Q: The target is a cupin from Roseateles: MPDGPLRLLVNRYVIREGANLPWHLHPEQRYAYVESGSIRVEDERGNSQVYAPGQTLVEQRQVVHRGINLGQGEVSLLVFDYVPRGVHTNTVVRTSAP
The starting antibody, numbered sequentially along each chain: VH: QVQLVQSGAEVKKPGSSVKVSCRASGGTSSYALTSWVRQAPGQGLEWMGGIIIGLGKTHYAQKFQGRVTITADASTSTAYMELSSLRSEDTAVYYCAREESTDNDDGYIENGAFPYWGQGTLVTVSS VL: AIRMTQSPSSVSASVGDRVTITCRASQSILFFLAWYQQKPGKAPKLLIYSASNLQSGVPSRFSGSGSGTDFTLTISSLQPEDFATYYCQQYFNFPFTFGPGTKVDIK

Computed backbone of the complex, before any changes:
């Protein structure tokens, strides 16, 4: 949990068929719920896991990872970020792969 | 920031069509939802539909399905709303509104909260 | 479509008053709720997004709360520029829908 006054950011994130997210990290721990589609999440240490509709992802703070939509159709995620006040995003994109 | 500039007021006869334009400037993502919201005199706000310009992906309110067509020209960052078979009840101010988007080429955030609004276009339908 | 209701439909208030407006959704919309202010002849202005997050440039006397089906907009100390109509809007599922509005008038 981050220190100080917090707020909850809630977004629906859509990932196109055949697409992958760039390598990134979250300054604060992120929770995501898979509404539709299936997403493979890889981290910088080589770990990989597939998440299906109804499953929850917990993305640890400061861990570089990416999501990959290898299925047909879009992946839709409900994403919950608990961040300090004044913070508008919980994602830092890396310019190169680990 | 993002500015949305709409085409000017129109006076139409019943049974005709109207096409309103909404041009964006200020460098937003092509994956931001651009919506059309109308407001009849003295009435509340009514979401009609929207488009993600870069994808051409559209959504429509059931009430307007079949009468409204929302299109876009990505090269000019312009969205269009065409409403056909006009009736006097369609007299309203038509707004375009756009979400704030934080996306990349591979994915996007679907967001229906609208920080950016056009100035509105009055469409008057009278015989 | 998700129906949105608002209460009250109007309120008469004085400068300095605390004003509370409620919004109810016909089904859970989680936190996907926005509040707008609209003055006559002007486009709506976003005040609150995600139920409780203050939009940049909006005075801190505005606050939002709630989740699921019940939401509240509060103006802690009404100012002369706050006399307007306030709308809630869900953006959980298409089609997006607005509440009918709450008019805040000077007493």
């Amino acid at each position: 949990m981050p220190d100080g006054p917090l707020r909850l950011l809630v977004n629906r994130y859509v990932i196109r068929e055949g697409a992958n997210l760039p390598w990134h990290l979250h300054p604060e721990q992120r929770y995501a719920y898979v509404e539709s589609g299936s997403i493979r999440v890889e981290d910088e240490r080589g770990n990989s896991q597939v998440y299906a509709p109804g499953q929850t992802l917990v993305e640890q703070r400061q861990v570089v990872h990416r999501g990959i939509n290898l299925g047909q159709g879009e992946v839709s995620l409900l994403v919950f970020d608990y961040v300090p006040r004044g913070v508008h995003t919980n994602t830092v994109v890396r310019t190169s792969a680990p | 920031q993002v500015q949305l500039v709409q085409s000017g007021a129109e006076v139409k006869k019943p049974g005709s069509s109207v096409k309103v334009s909404c041009r964006a400037s200020g460098g937003t993502s092509s994956y931001a939802l651009t919506s059309w919201v109308r407001q009849a005199p003295g009435q509340g706000l009514e979401w009609m539909g929207g488009i993600i310009i870069g994808l051409g992906k559209t959504h429509y309110a059931q009430k307007f399905q079949g009468r409204v067509t929302i299109t876009a020209d990505a090269s000019t960052s312009t969205a269009y709303m065409e409403l056909s078979s006009l009736r006097s009840e369609d007299t309203a101010v038509y707004y375009c509104a756009r979400e704030e988007s934080t996306d990349n080429d591979d994915g996007y955030i679907e967001n229906g909260a609208f920080p950016y609004w056009g100035q509105g276009t009055l469409v008057t339908v009278s015989s | 479509a998700i129906r949105m209701t608002q209460s009250p439909s109007s309120v008469s208030a004085s400068v300095g008053d605390r004003v509370t407006i409620t919004c109810r959704a016909s089904q859970s919309i989680l936190f996907f709720l926005a509040w707008y202010q609209q003055k006559p002849g002007k486009a709506p202005k976003l005040l609150i997004y995600s139920a409780s997050n203050l939009q940049s440039g909006v005075p801190s006397r505005f606050s939002g709360s709630g989740s699921g089906t019940d939401f509240t907009l509060t103006i802690s100390s009404l100012q002369p520029e706050d006399f307007a109509t306030y709308y809630c809007q869900q953006y959980f599922n298409f089609p997006f829908t607005f509440g009918p509005g709450t008019k805040v008038d000077i007493k």

A: All structures and binding effects here are computational predictions, with no experimental measurements behind them.

Q: In CDR-L1, L:L30 grazes the target's L78. True or false: L:L30->F weakens predicted binding.

A: True, so the start remains the parent. The variant cannot be placed reliably, leaving the cause unclear.

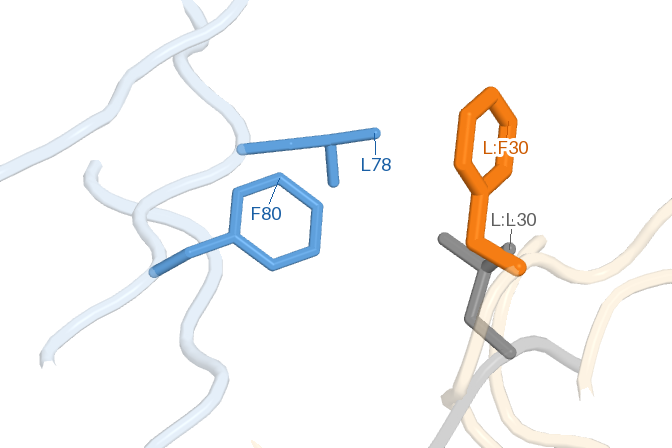
L:L30->F near target L78 and F80, with the old side chain gray, the new orange and the target blue. In every panel, a dashed line is a polar contact in that particular model; some don't hold up in repeat predictions, and the text doesn't count them.

Q: H:L55 in CDR-H2 brushes target R16. Explain what H:L55->V does.

A: It enhances predicted binding and becomes the parent. Valine makes no lasting contact, but H:Y108 gains a hydrogen bond to target E74, while H:N111 and L:F92 settle against R12. Any benefit seems indirect.

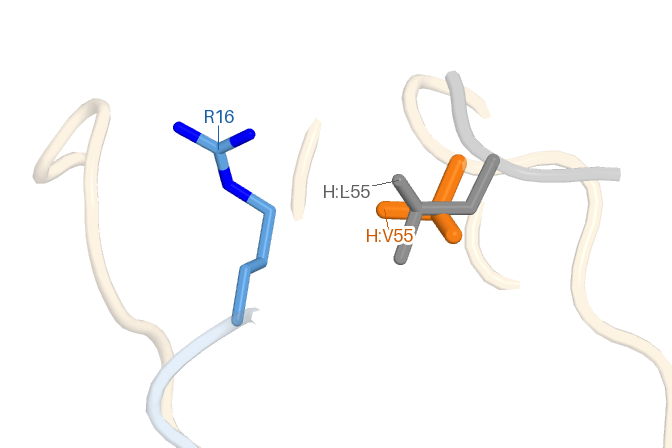
H:L55->V near target R16.

Q: H:Y108 in CDR-H3 pairs backbones with target V14, rests against V14 and R16, and hydrogen-bonds to E74. With H:Y108->W, does the binder become less sticky?

A: Yes, by prediction, so the parent stays. Tryptophan keeps the V14 and R16 contacts, and H:Y31 gains a bond to R16. Losing the E74 bond and the new R12 packing may outweigh that.

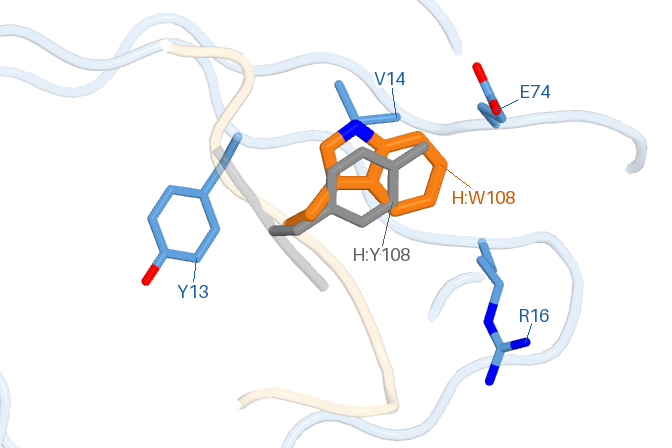
H:Y108->W among target Y13, V14, R16 and E74.

Q: Framework residue L:Y49 hydrogen-bonds to target R7. What's the verdict on H:Y108->W + L:Y49->F?

A: Unfavorable: weaker modelled binding, and no change of parent. Tryptophan lies against V14 and E74, while phenylalanine loses R7. Removing both hydroxyls, and their hydrogen bonds, plausibly hurts.

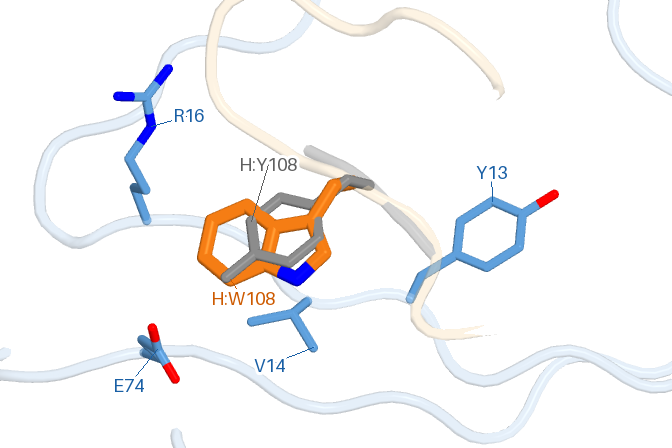
H:Y108->W beside target Y13, V14, R16 and E74.

Q: H:I109 lies against target N11 and Y13, and L:N93 in CDR-L3 skims R12. True or false: H:Y108->W + H:I109->F + L:N93->D weakens predicted binding.

A: True, and the parent stands. Phenylalanine keeps isoleucine's partners, and aspartate forms no salt bridge with R12. Nothing evidently offsets the lost E74 bond or L:F31's lost contact with L8.

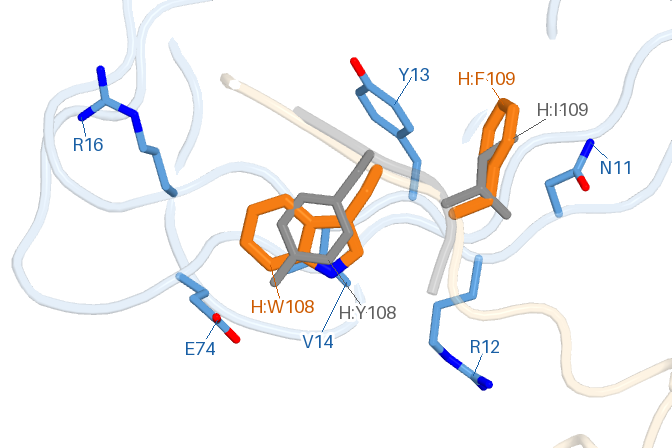
H:Y108->W + H:I109->F near target N11 through V14, R16 and E74.

Q: H:N104 in CDR-H3 hydrogen-bonds to target Y13 and meets P22, while L:L30 grazes L78. Explain what H:N104->F + L:L30->F does.

A: It severely impairs predicted binding and is dropped. No dependable complex emerges. Phenylalanine cannot make asparagine's side-chain hydrogen bonds, but L:L30->F already hurt alone, so blame is uncertain.

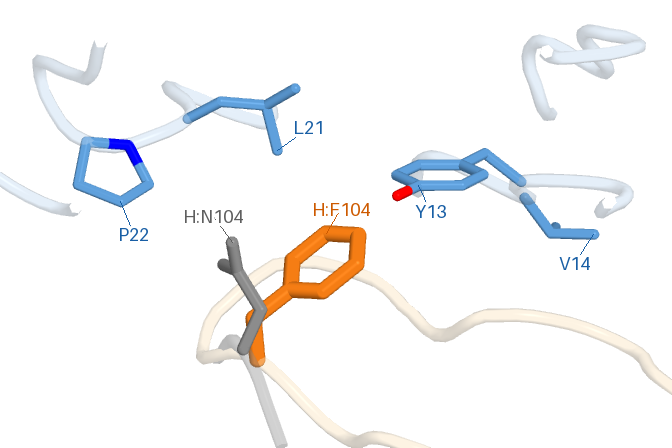
H:N104->F near target Y13, V14, L21 and P22.

Q: L:F32 in CDR-L1 covers target V10, N11, R12 and L78. With H:N104->D + L:F32->E, is the binder less sticky?

A: Yes, far less in the prediction, with no trustworthy placement, so the parent stays. Burying a charge against V10 and L78 is probably costly, though H:N104->D may contribute.

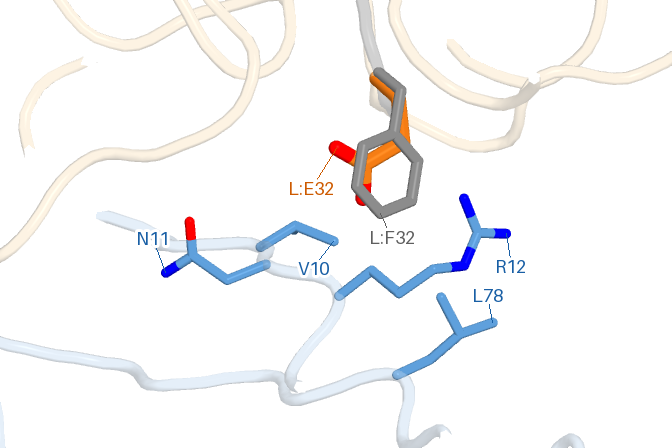
L:F32->E overlaid on the parent's pose, with target V10, N11, R12 and L78.

Q: H:D106 binds target R16 by backbone and salt bridge, and contacts A19, N20 and L21. H:G107 skims Y13, V14, I15 and L21, while L:S52 in CDR-L2 holds nothing. What's the verdict on H:D106->G + H:G107->I + L:S52->R?

A: Unfavorable: much weaker computed binding, so none is kept. The pose is unresolved. Shifting a flexible glycine and adding a branched residue might distort CDR-H3.

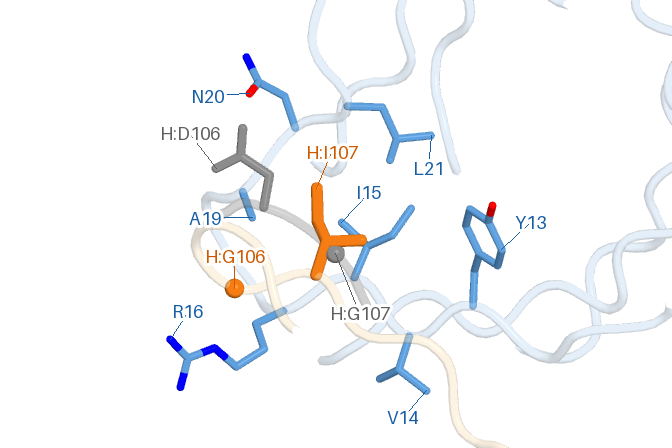
H:D106->G + H:G107->I near target Y13 through R16 and A19 through L21.

Q: H:D105's backbone hydrogen-bonds to target R16, H:Y108 bonds to V14 and E74, and H:I109 meets N11 and Y13. True or false: H:D105->E + H:Y108->W + H:I109->T weakens predicted binding.

A: False, it strengthens, and this becomes the parent. Glutamate and threonine touch only lightly, and tryptophan keeps V14 and R16. The E74 bond and L:Y49's R7 bond go, but H:N111 now hydrogen-bonds to N11 and the R12 backbone. Perhaps the smaller threonine lets the loop reseat, though no replacement can take sole credit.

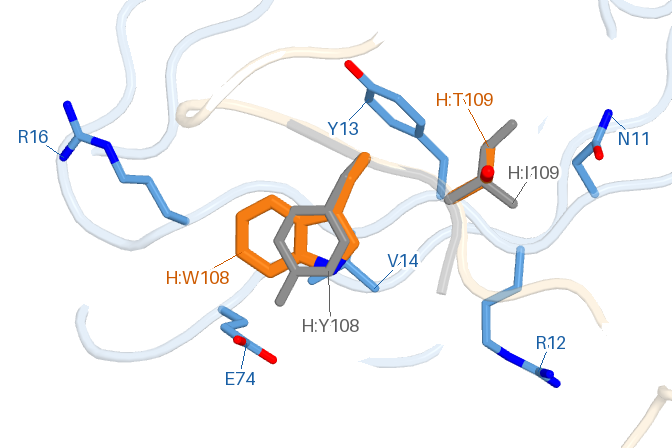
H:Y108->W + H:I109->T near target N11 through V14, R16 and E74.

Q: H:S30 in CDR-H1 has no stable contact, and H:G107 still skims the target around Y13 and L21. Explain what H:S30->G + H:G107->L does.

A: It leaves predicted binding about unchanged, so the parent holds. Leucine meets Y13 and L21, H:W108 reaches E74, and H:T109 leans on Y13. The contacts don't explain why this brings no gain.

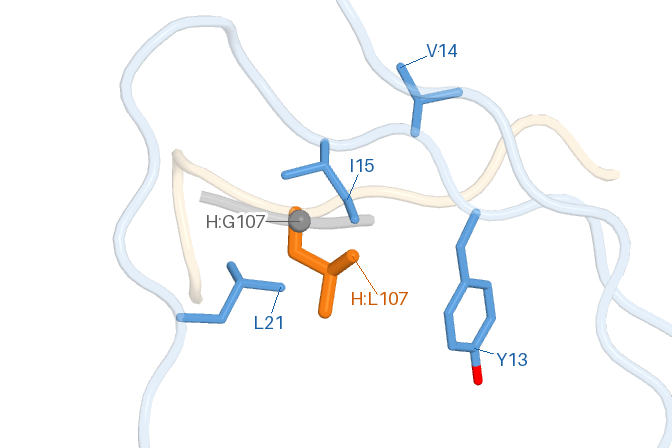
H:G107->L beside target Y13, V14, I15 and L21.

Q: H:V55 has no lasting target contact. Does the reversal H:V55->L make the binder less sticky?

A: No, it is predicted to be about equally sticky, and valine stays. Leucine makes no stable contact either, so valine's earlier advantage seems to depend on context.

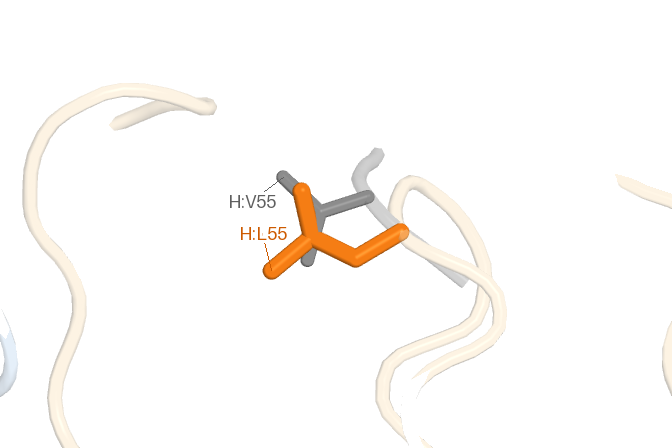
H:V55->L, with no target residue close enough to draw.

Q: L:F31 in CDR-L1 rests on target L8 and V10, and L:N93 skims R12. What's the verdict on L:F31->G + L:N93->H?

A: Favorable: stronger modelled binding, and a new parent. Glycine only grazes V10, and histidine brushes R12 and E35. However, L:Y49 gains a hydrogen bond to H88, and L:N53 meets L9. Removing the ring may let CDR-L2 approach, though histidine's share is unknown.

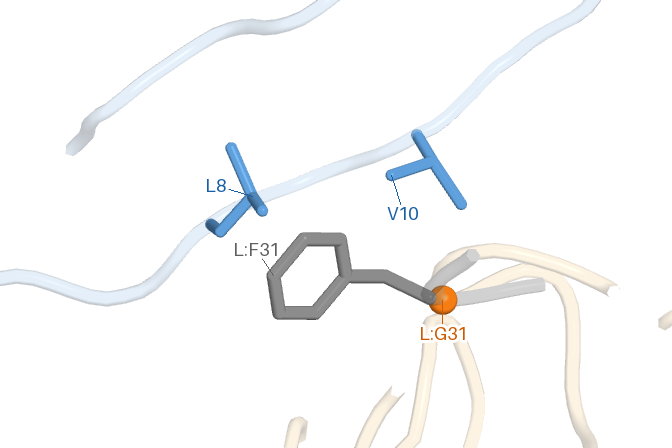
L:F31->G near target L8 and V10.

Q: H:E110 pairs backbones with target R12 and contacts V14. L:S50 in CDR-L2 meets L9 and hydrogen-bonds to the V10 backbone. True or false: H:E110->D + L:S50->T weakens predicted binding.

A: True, greatly, and the parent is retained. No reliable pose is found. Both replacements are conservative, but a shorter acid or an extra methyl may fit poorly so near the target's backbone.

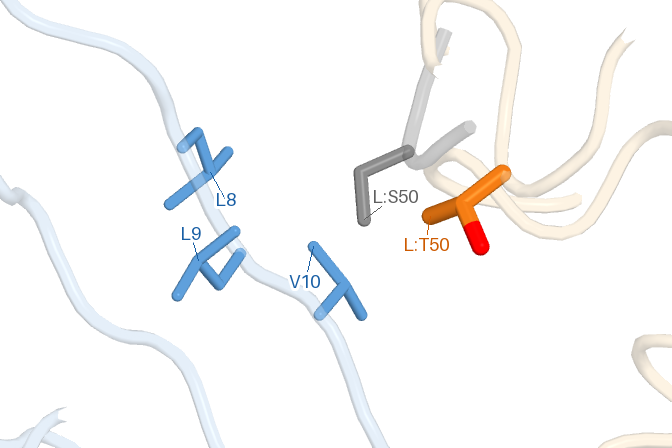
L:S50->T beside target L8, L9 and V10.

Q: L:G31 grazes target V10, while L:N53 in CDR-L2 contacts R7 and L9 and hydrogen-bonds to the L8 backbone. Explain what L:G31->I + L:N53->M does.

A: It impairs predicted binding and is discarded. Isoleucine reaches L8 and V10, and methionine keeps R7 and L9 but loses the hydrogen bond. L:S50 releases L9 and V10, and L:L30 leaves F80. Added bulk may push the light chain away.

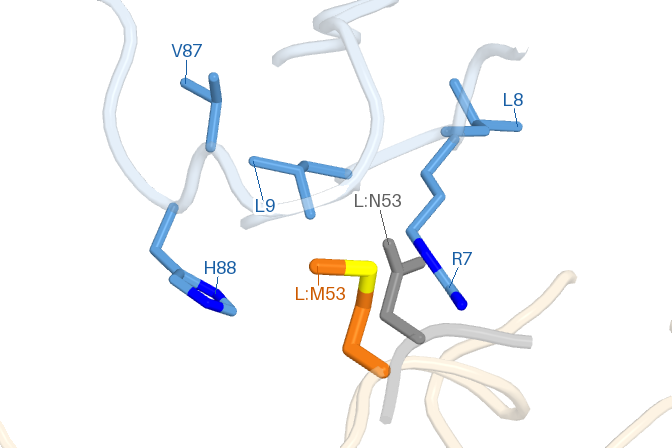
L:N53->M near target R7, L8, L9, V87 and H88.

Q: H:T109 brushes target R12 and Y13, while L:Y49 contacts L9 and bonds to H88. With H:T109->P + L:Y49->G, is the binder less sticky?

A: Yes, far less by prediction, so the parent stays. The complex cannot be placed with confidence. Proline could distort the backbone pairing on either side, and glycine removes the ring and hydroxyl.

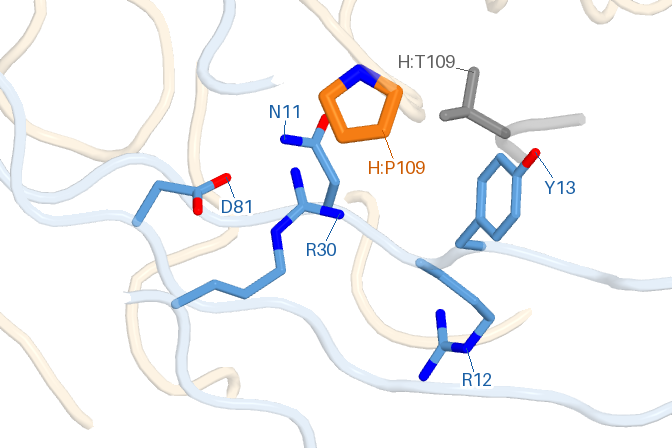
H:T109->P overlaid on the parent's pose, with target N11, R12, Y13, R30 and D81.

Q: H:D106 holds target R16 by backbone and salt bridge and touches A19, while L:S56 in CDR-L2 is free. What's the verdict on H:D106->L + L:S56->R?

A: Indifferent: no real predicted change, and the parent remains. Leucine keeps the backbone pairing and A19, arginine brushes H88, and H:D103 meets Y13. The salt bridge may be dispensable, or these gains may offset its loss.

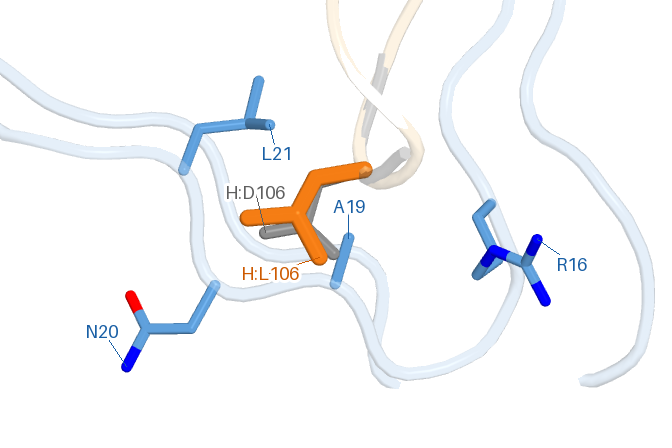
H:D106->L near target R16, A19, N20 and L21.

Q: H:G107 skims target Y13 through I15 and L21, and L:L30 now lies against F80. True or false: H:G107->L + L:L30->F weakens predicted binding.

A: False, it strengthens, giving a new parent. Leucine meets Y13, and phenylalanine keeps F80. L:F32 also reaches F80, H:W108 meets E74, and L:Y91's backbone bonds to R12, though some N11 and L9 packing goes. Neither replacement helped earlier, but the shifted light chain may now favor an aromatic cluster at F80.

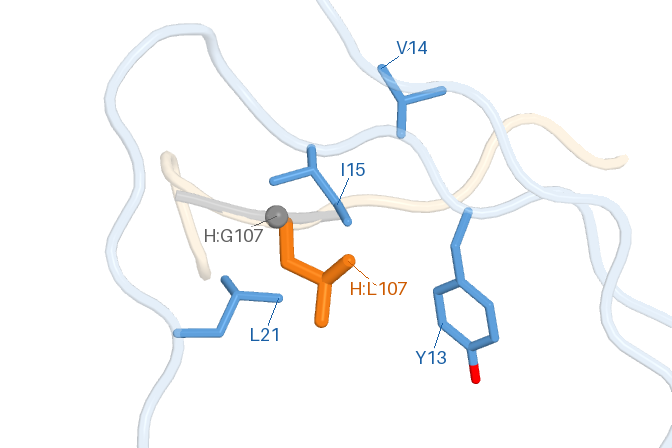
H:G107->L beside target Y13, V14, I15 and L21.

Q: H:L107 rests on target Y13, and L:G31 grazes V10. Explain what H:L107->F + L:G31->R does.

A: It sharply impairs predicted binding and is not kept. Phenylalanine spreads over Y13, I15 and L21, and arginine reaches L8 and V10. Yet H:W108 loses E74 and L:Y91 loses its R12 bond, so either larger residue may be wedging the surfaces apart.

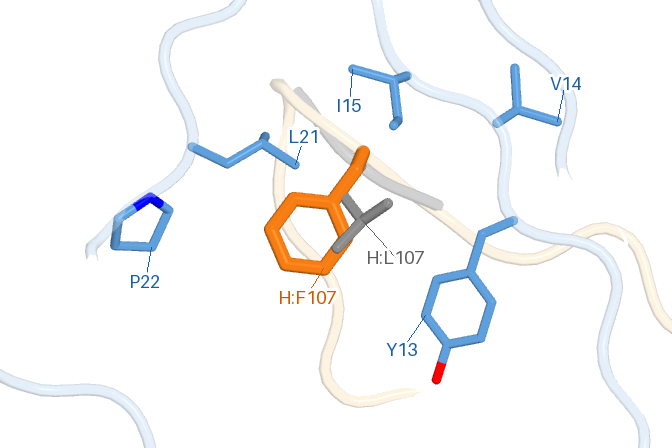
H:L107->F near target Y13, V14, I15, L21 and P22.

Q: Which design is best overall?

A: The one from trial 17, predicted to bind far better than the start, with a confidently modelled interface. It carries H:L55->V + H:D105->E + H:G107->L + H:Y108->W + H:I109->T + L:L30->F + L:F31->G + L:N93->H.

Its sequence is: VH: QVQLVQSGAEVKKPGSSVKVSCRASGGTSSYALTSWVRQAPGQGLEWMGGIIIGVGKTHYAQKFQGRVTITADASTSTAYMELSSLRSEDTAVYYCAREESTDNEDLWTENGAFPYWGQGTLVTVSS VL: AIRMTQSPSSVSASVGDRVTITCRASQSIFGFLAWYQQKPGKAPKLLIYSASNLQSGVPSRFSGSGSGTDFTLTISSLQPEDFATYYCQQYFHFPFTFGPGTKVDIK

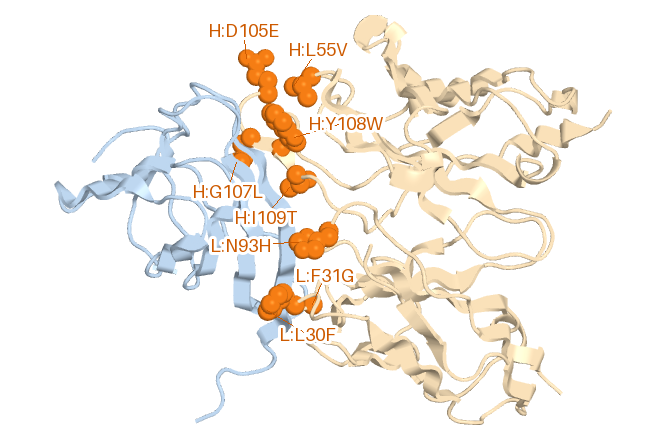
The final complex, with the target pale blue, the binder pale orange and changed side chains as orange spheres.

Q: What does this target want from a binder?

A: The predictions favor a CDR-H3 that runs along the target's strand, with H:D106, H:W108 and H:E110 pairing backbones with R16, V14 and R12. Between them, moderately sized H:L107 and H:T109 rest on Y13. Polar H:N111 bonds to N11 and R12, and positive H:K57 pairs with E74.

On the light chain, they favor aromatics at L:F30, L:F32, L:Y91 and L:F92 over the hydrophobic V10, L78 and F80. Glycine suits L:31, apparently leaving room for L:S50 and L:N53 to hydrogen-bond to the target's backbone, while L:Y49 bonds to H88.

They argue against bulk at L:31, charge at L:32, proline within the paired strand, and disturbing H:N104, H:E110, L:Y49 or L:S50, although these warnings all come from combined replacements. Extra side-chain contact seems to be a poor trade when it costs backbone hydrogen bonds.